# A nanobody against a BFD-like (2Fe-2S) protein

The surface this nanobody covers on its target, a bacterial BFD-like (2Fe-2S) protein, is mostly helical. A pair of arginines lies at one end and a pair of glutamates at the other, with methionine and aromatic side chains in between.

Target sequence: MEPFASKIICECGHKSIQEAIDIFKATTLPYKKAKKLVTQCNQTCCRRALMALFNMVEFGEIDYEEIAFLIDQKNSRSEEGESDA

Starting nanobody: QVQLVESGGGLVQAGGSLRLACIASGRISEDYAIAWFRQAPGKEREFVAAITLLTDSAYYGESVKGRFTISRDNAKNTVYLQMNRLKPEDTAVYFCAAGDGLYYRLLLPSYYDFWGQGTQVTVSS

In silico complex, binder last:
């Protein structure tokens, strides 16, 4: 069991990393259309992690820690300011 | 319009190292990937490695994984391919290519819009 598989990759679509993997494996659509099966909003709120995951699925090896890092990088704005050192 | 120029090819003995550079000029969207492909005489182009510009994520072909490293400089106009522990079967013309990541399939040469002229890498035993 992968440690990050249940982590939410996109808040808009309420999809976990594993759910997104399953979606990307099941479709032959190009990334632009395939991502809409994961997201259910018009924003690009999870674009970094989703593009990386789509490519990882194509290569057959998922770096779950890298995906989790990209997700957290997107979510680091929960404070008032930027995360300066 | 994107122009790509490769450099760094040459002759090296087996076990040696080379570092290829791909210098991109022109406007490249952050949605692009920069990839290296190689072609030995009488063979089809083979995917070597790619880096996606949005996240600097790297992807490698099975035959080079663990030996080659793709990276990008701080100016983000040059992509490097560090090739270590070279083998005679790595002998090929190496091409740099750029393609729009919104259209998928990093592994397929047909999805890359721009190509360099290639640089020869020869690994002697």
């Amino acid at each position: 069991m992968e440690p990050f598989a249940s982590k939410i990759i996109c808040e808009c679509g309420h999809k976990s990393i594993q759910e997104a993997i399953d979606i990307f494996k099941a479709t032959t659509l190009p990334y632009k259309k395939a991502k809409k099966l994961v997201t259910q909003c018009n924003q690009t709120c999870c674009r970094r992690a989703l593009m990386a995951l789509f490519n990882m699925v194509e290569f057959g090896e998922i770096d779950y820690e890298e995906i989790a890092f990209l997700i957290d990088q997107k979510n680091s704005r929960s404070e008032e300011g930027e995360s300066d050192a | 319009q994107v122009q790509l120029v490769e450099s760094g090819g040459g002759l090296v003995q087996a076990g040696g190292s080379l570092r290829l550079a791909c210098i991109a000029s022109g406007r490249i969207s952050e949605d692009y990937a920069i990839a290296w492909f190689r072609q030995a005489p009488g063979k089809e182009r083979e995917f070597v490695a790619a880096i996606t510009l949005l996240t600097d994520s790297a992807y490698y072909g099975e035959s080079v994984k663990g030996r080659f490293t793709i990276s990008r400089d701080n100016a983000k106009n040059t992509v490097y391919l560090q090739m270590n522990r070279l083998k005679p079967e790595d002998t090929a013309v190496y091409f740099c290519a750029a393609g729009d990541g919104l259209y998928y399939r990093l592994l397929l040469p047909s999805y890359y819009d721009f190509w360099g002229q290639g640089t020869q890498v020869t690994v002697s035993s």

Numbering runs sequentially along each chain rather than following an antibody scheme. All structures and outcomes here are computed predictions, untested by experiment.

At the outset, the binder's CDR1 loop forms salt bridges with target Arg47, CDR2 lies along the stretch from Arg47 to Phe59, and CDR3 reaches from Tyr31 to Phe59. Each design adds mutations to the parent, the best design so far, and is compared with it.

## Asp31Glu/Leu54Pro

Asp31Glu/Leu54Pro, in CDR1 and CDR2, is predicted to disfavor binding strongly. In the parent, Asp31 forms a salt bridge with target Arg47, while Leu54 packs against Arg47, Arg48 and Met51 and hydrogen-bonds to Arg48 through its backbone. The mutant has no reliable bound structure. Glutamate lengthens the acidic side chain and proline constrains the loop, but this design cannot separate their effects.

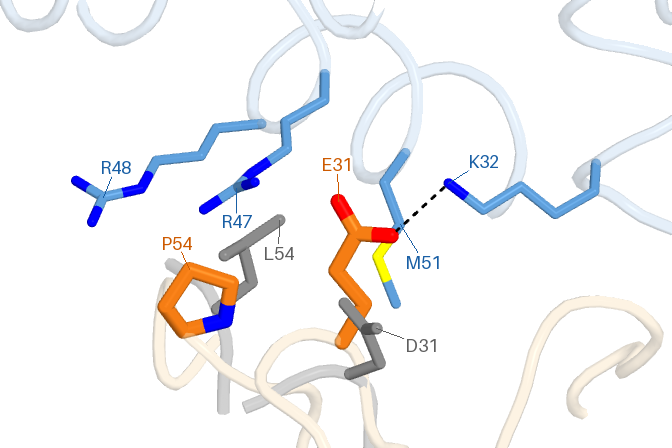
Asp31Glu/Leu54Pro near target Lys32, Arg47, Arg48 and Met51, with old side chains gray, new ones orange and target residues blue. These views use one predicted model apiece and draw its polar contacts as dashes; the description keeps to bonds found in a majority of the models.

## Ala33Gly

When Ala33Gly is modeled in CDR1, the complex is destabilized. Ala33 has no lasting contact with the target, so contacts do not explain why the mutant's placement becomes uncertain. Glycine may loosen the loop.

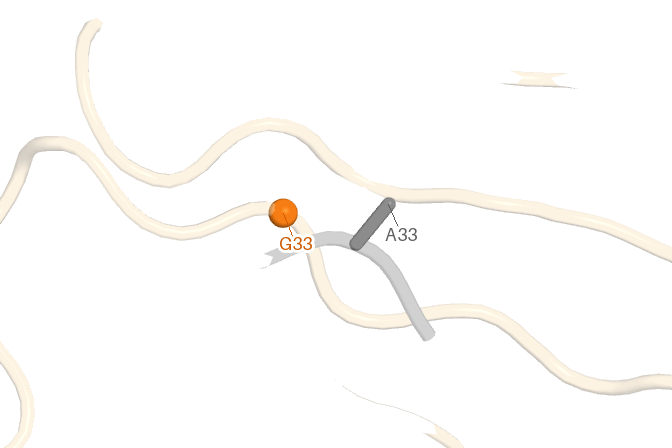
Ala33Gly, with no target residue close enough to draw.

## Tyr104Ile

Relative to the parent, Tyr104Ile in CDR3 makes the nanobody a better predicted binder. Tyr104 rests against target Phe54, whereas isoleucine makes no persistent contact. However, binder Leu102 gains a backbone-to-backbone hydrogen bond with target Tyr31, suggesting that the smaller residue lets the loop settle more favorably. This design becomes the parent.

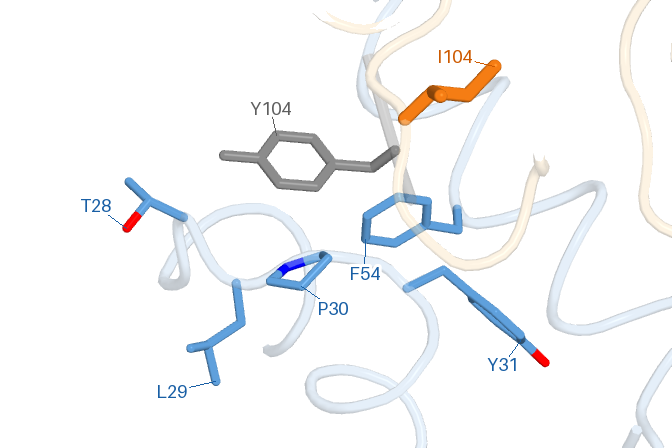
Tyr104Ile beside target Thr28, Leu29, Pro30, Tyr31 and Phe54.

## Leu54Lys

Leu54Lys in CDR2 is predicted to give a far poorer binder than the parent. Leucine's packing on target Arg47, Arg48 and Met51 gives way to a complex that cannot be modeled with confidence. Arginine stems offer a nonpolar surface, but their positive tips probably repel lysine.

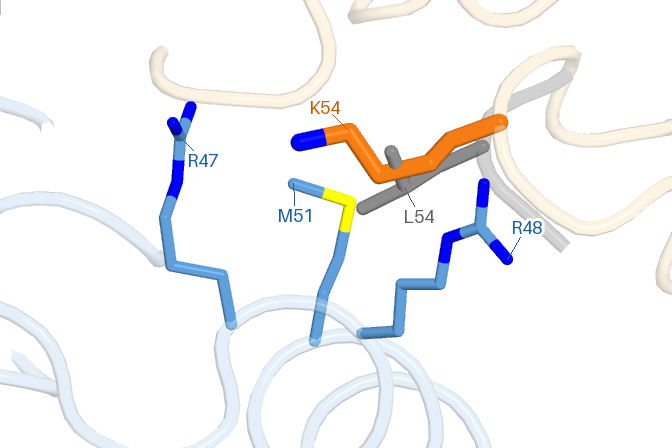
Leu54Lys with target Arg47, Arg48 and Met51.

## Thr55Ser

With Thr55Ser in CDR2, the nanobody is expected to bind about as well as before. Threonine touches target Arg48 and Leu70; serine keeps only Leu70, while binder Ser57 gains a hydrogen bond to target Glu66. The methyl group seems dispensable, but with no clear gain the parent stays.

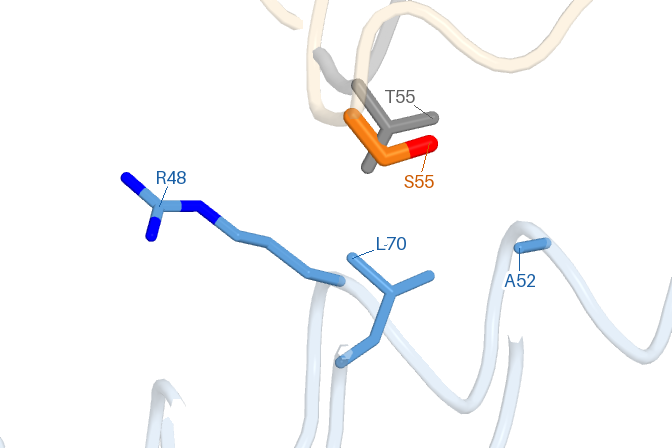
Thr55Ser near target Arg48, Ala52 and Leu70.

## Leu54Pro

Leu54Pro on its own disfavors binding in the model. Proline still touches target Arg48 but loses Arg47, Met51 and the backbone hydrogen bond. Binder Asp31 picks up Arg48 and Met51, yet in CDR3 the Leu102 bond to target Tyr31 and the Arg105 packing on target Glu58 disappear. Proline probably both underfills the site and shifts the binder.

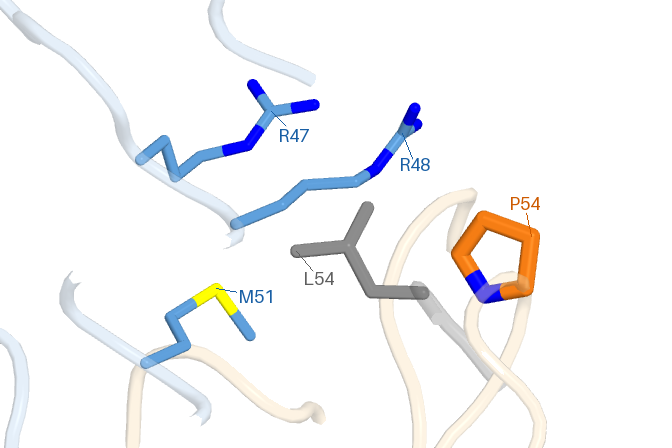
Leu54Pro against target Arg47, Arg48 and Met51.

## Ser57Trp

Modeling Ser57Trp in CDR2 yields a less stable complex. Serine only grazes target Ala52, while tryptophan packs against Met56 and Glu66. The added contact does not account for the loss, though a bulky ring might hinder the acidic Glu66 from reaching water.

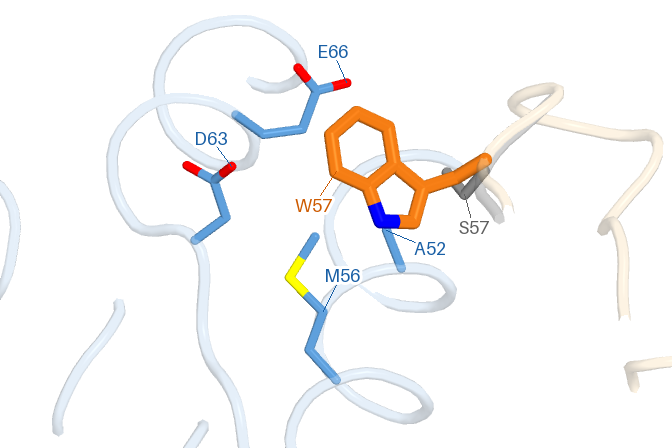
Ser57Trp among target Ala52, Met56, Asp63 and Glu66.

## Tyr59Leu

Compared with the parent, Tyr59Leu in CDR2 makes a much poorer predicted binder. The tyrosine lies against target Asn55, Met56 and Phe59, and with leucine no dependable binding mode emerges. Hydrophobicity alone seems insufficient here; the reach and flat face of the ring probably matter.

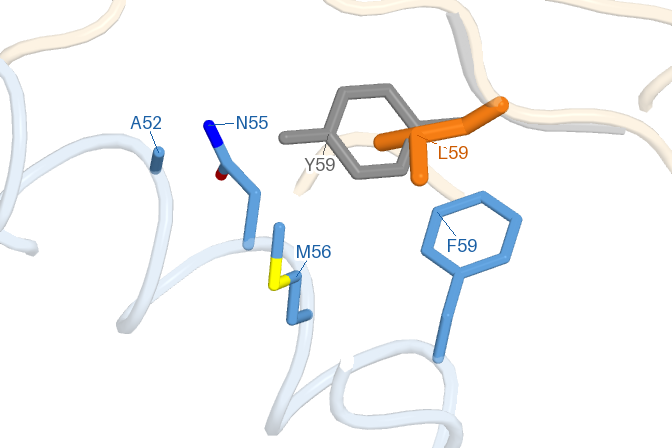
Tyr59Leu facing target Ala52, Asn55, Met56 and Phe59.

## Thr55Tyr

Thr55Tyr is likely a poorer binder than the parent, according to the prediction. Tyrosine retains threonine's contacts with target Arg48 and Leu70, adds packing on Met51 and Ala52, and hydrogen-bonds to Asn55 and the Met51 backbone. These gains leave the outcome unexplained, unless fitting the ring strains the loop.

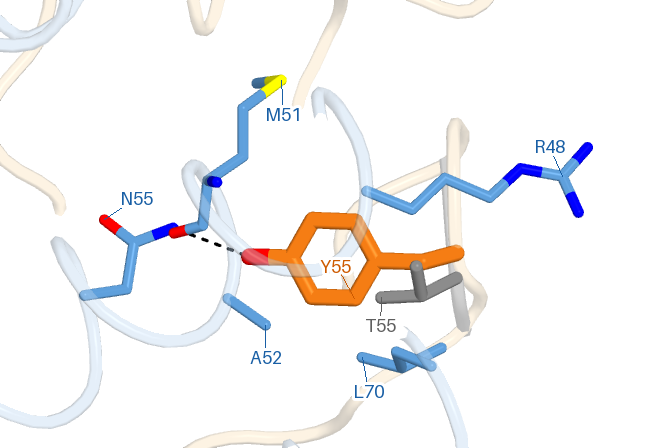
Thr55Tyr with target Arg48, Met51, Ala52, Asn55 and Leu70.

## Tyr59Leu/Leu107Gln

As for Tyr59Leu/Leu107Gln, the nanobody is predicted to end up binding far worse. Both original residues contact target Phe59, with CDR3 Leu107 also covering Glu58, and the mutant cannot be placed reliably. Tyr59Leu is already very damaging alone, so the effect of glutamine remains unknown.

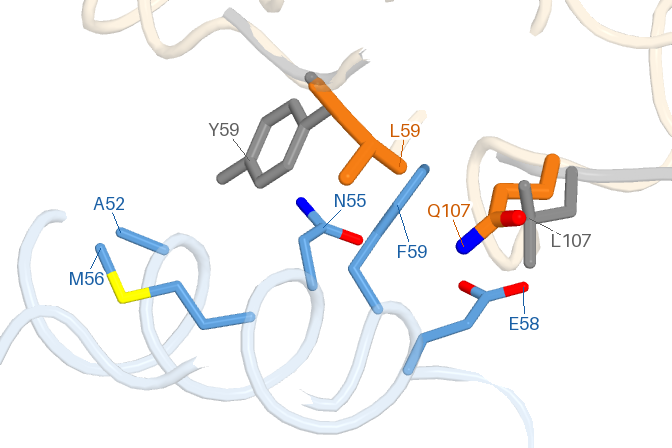
Tyr59Leu/Leu107Gln laid onto the earlier design's pose, near target Ala52, Asn55, Met56, Glu58 and Phe59.

## Leu106Asn

Leu106Asn in CDR3 weighs heavily against predicted binding. Leu106 packs on target Asn55 and Phe59, and its backbone hydrogen-bonds to Glu58. Asparagine is similar in size but leaves the bound arrangement unresolved, plausibly because a polar amide is a poor partner for the Phe59 ring.

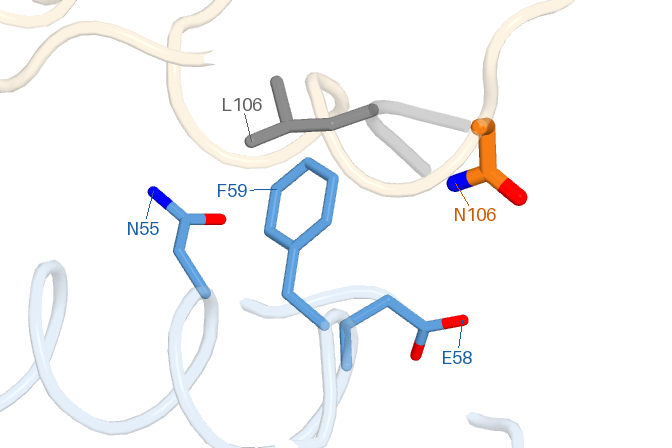
Leu106Asn beside target Asn55, Glu58 and Phe59.

## Leu106Gln

When Leu106Gln is modeled, the complex is greatly destabilized. Again, no trustworthy structure replaces leucine's contacts with target Asn55, Glu58 and Phe59. A longer amide does not help, which points to polarity as the problem.

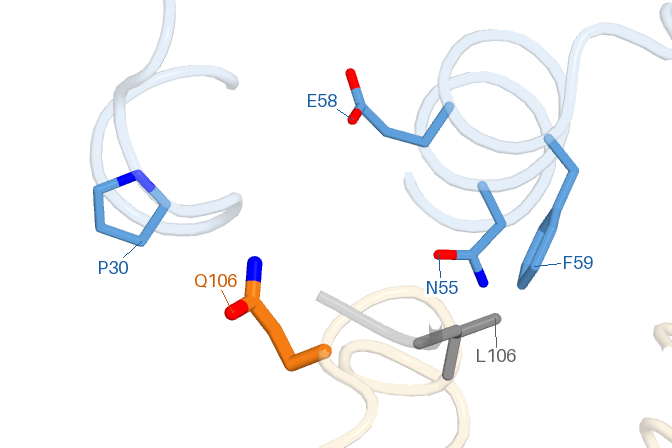
Leu106Gln near target Pro30, Asn55, Glu58 and Phe59.

## Thr55Arg/Leu106Val

Relative to the parent, Thr55Arg/Leu106Val gives a roughly equivalent predicted binder. Arg55 trades packing on target Arg48 for a salt bridge with Glu66 and still touches Leu70. Val106 keeps Phe59 and the Glu58 hydrogen bond but loses Asn55.

Elsewhere, binder Asp31 gains target Met51, Leu54 loses its Arg47 packing and Arg48 bond, and Leu102 loses its Tyr31 bond. Gains and losses may cancel, and the parent is retained.

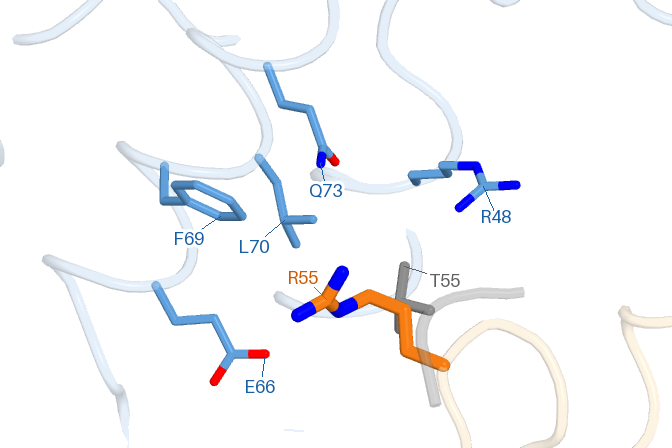
Thr55Arg with target Arg48, Glu66, Phe69, Leu70 and Gln73.

## Asp31Leu

For Asp31Leu in CDR1, the prediction is a far poorer binder. Leucine cannot form aspartate's salt bridge with target Arg47, and the binder's position becomes uncertain. That charge pair probably helps anchor this end of the interface.

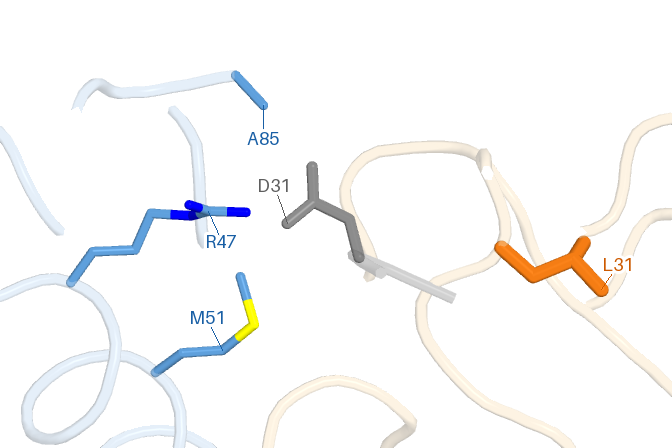
Asp31Leu laid onto the earlier design's pose, with target Arg47, Met51 and Ala85.

## Thr55His

With Thr55His, the nanobody is expected to bind worse. Histidine adds target Ala52 to threonine's contacts with Arg48 and Leu70, but binder Leu102 loses its hydrogen bond to target Tyr31. Since tyrosine also does worse while serine is tolerated, rigid rings appear to fit this position poorly.

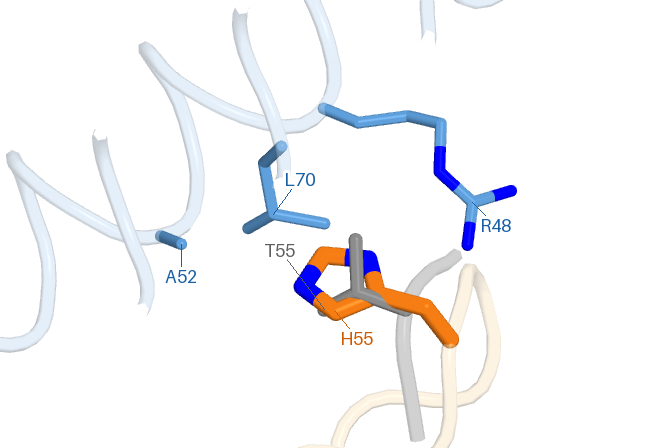
Thr55His near target Arg48, Ala52 and Leu70.

## Gly101Leu/Arg105Lys

Gly101Leu/Arg105Lys in CDR3 is predicted to favor binding. Gly101 scarcely reaches target Tyr31, whereas leucine packs against Met51, a good nonpolar match. Lys105 keeps arginine's charge and its packing on target Glu58, but gives up Phe54 and the hydrogen bonds to the Thr28 and Leu29 backbone. Neither mutation is tried alone, so the credit belongs to the pair, and both pass into the new parent.

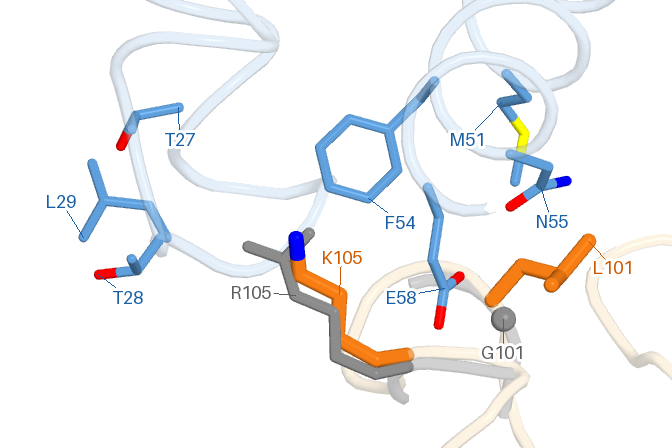
Gly101Leu/Arg105Lys among target Thr27, Thr28, Leu29, Met51, Phe54, Asn55 and Glu58.

## Leu102Ile

Once Leu102Ile is modeled in CDR3, the complex is less stable. Both backbone hydrogen bonds to target Tyr31 and Lys32 survive, but the side chain's packing moves from Tyr31 to Lys32. Isoleucine branches closer to the backbone, which may keep it from lying against the tyrosine.

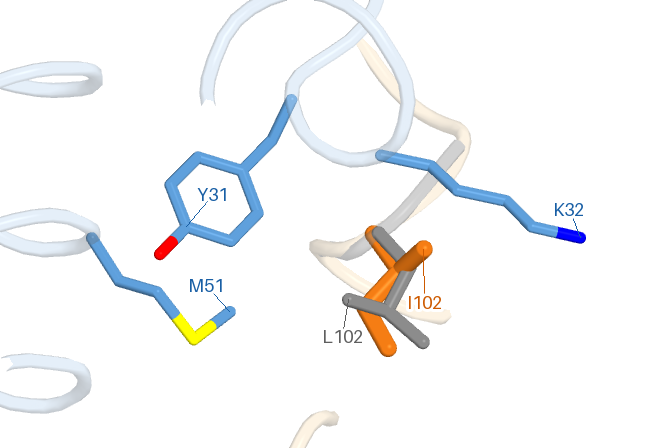
Leu102Ile with target Tyr31, Lys32 and Met51.

## Lys105Asn

Against the parent, Lys105Asn is a much poorer predicted binder. Lysine packs along target Glu58, while asparagine yields no convincing complex. Both arginine and lysine support an interface here, suggesting that length, positive charge or both are needed.

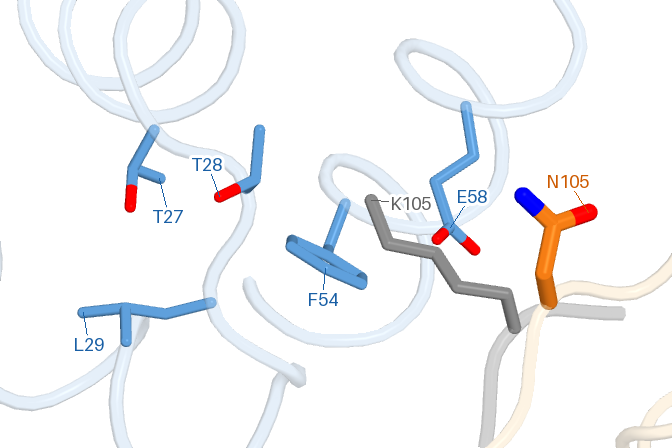
Lys105Asn near target Thr27, Thr28, Leu29, Phe54 and Glu58.

## Leu106Phe

Leu106Phe is predicted to be a better binder than the parent. Phenylalanine preserves the packing on target Asn55 and Phe59 and the backbone bond to Glu58, and now packs on Glu58 as well. Binder Phe47, in the framework, loses target Phe59, and binder Tyr59 loses Asn55. The larger nonpolar face presumably more than compensates, and the mutation is kept.

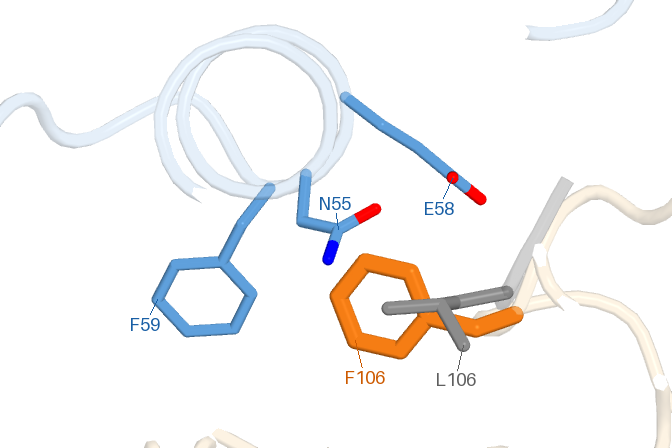
Leu106Phe against target Asn55, Glu58 and Phe59.

## The resulting nanobody

The best design carries Gly101Leu/Tyr104Ile/Arg105Lys/Leu106Phe, all in CDR3. It is predicted to bind far better than the starting nanobody, although its modeled interface is only moderately confident.

Final sequence: QVQLVESGGGLVQAGGSLRLACIASGRISEDYAIAWFRQAPGKEREFVAAITLLTDSAYYGESVKGRFTISRDNAKNTVYLQMNRLKPEDTAVYFCAAGDLLYIKFLLPSYYDFWGQGTQVTVSS

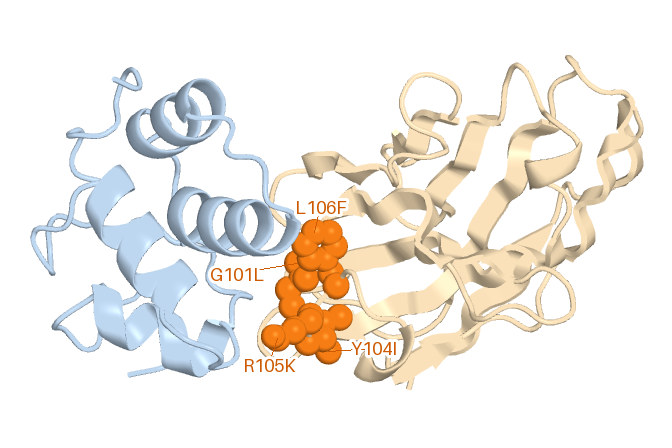
The whole final complex, with the target pale blue, the binder pale orange and side chains that differ from the start as orange spheres.

## What this target wants from a binder

At the basic end of the site, the predictions favor acidic binder residues, Glu30 and Asp31, paired with target Arg47, and a leucine at binder position 54 lying across Arg47, Arg48 and Met51. Around target Phe59 they favor aromatic and nonpolar side chains: Tyr59, Phe106 and Leu107 of the binder. Framework Lys65 adds a salt bridge to target Glu61.

In the rest of CDR3, the favored arrangement has Leu102 against target Tyr31, with backbone bonds to Tyr31 and Lys32, and Tyr103 contacting Lys32. Isoleucine is preferred to tyrosine at 104. Leu101 on target Met51 is favored together with Lys105 beside Glu58.

The predictions argue against removing the charge at binder position 31, and against glycine at 33, lysine or proline at 54, rings at 55, tryptophan at 57, leucine at 59, isoleucine at 102, asparagine at 105 and amides at 106. Extra contacts alone are a poor guide, since larger side chains at 55 and 57 can touch more of the target while lowering predicted binding.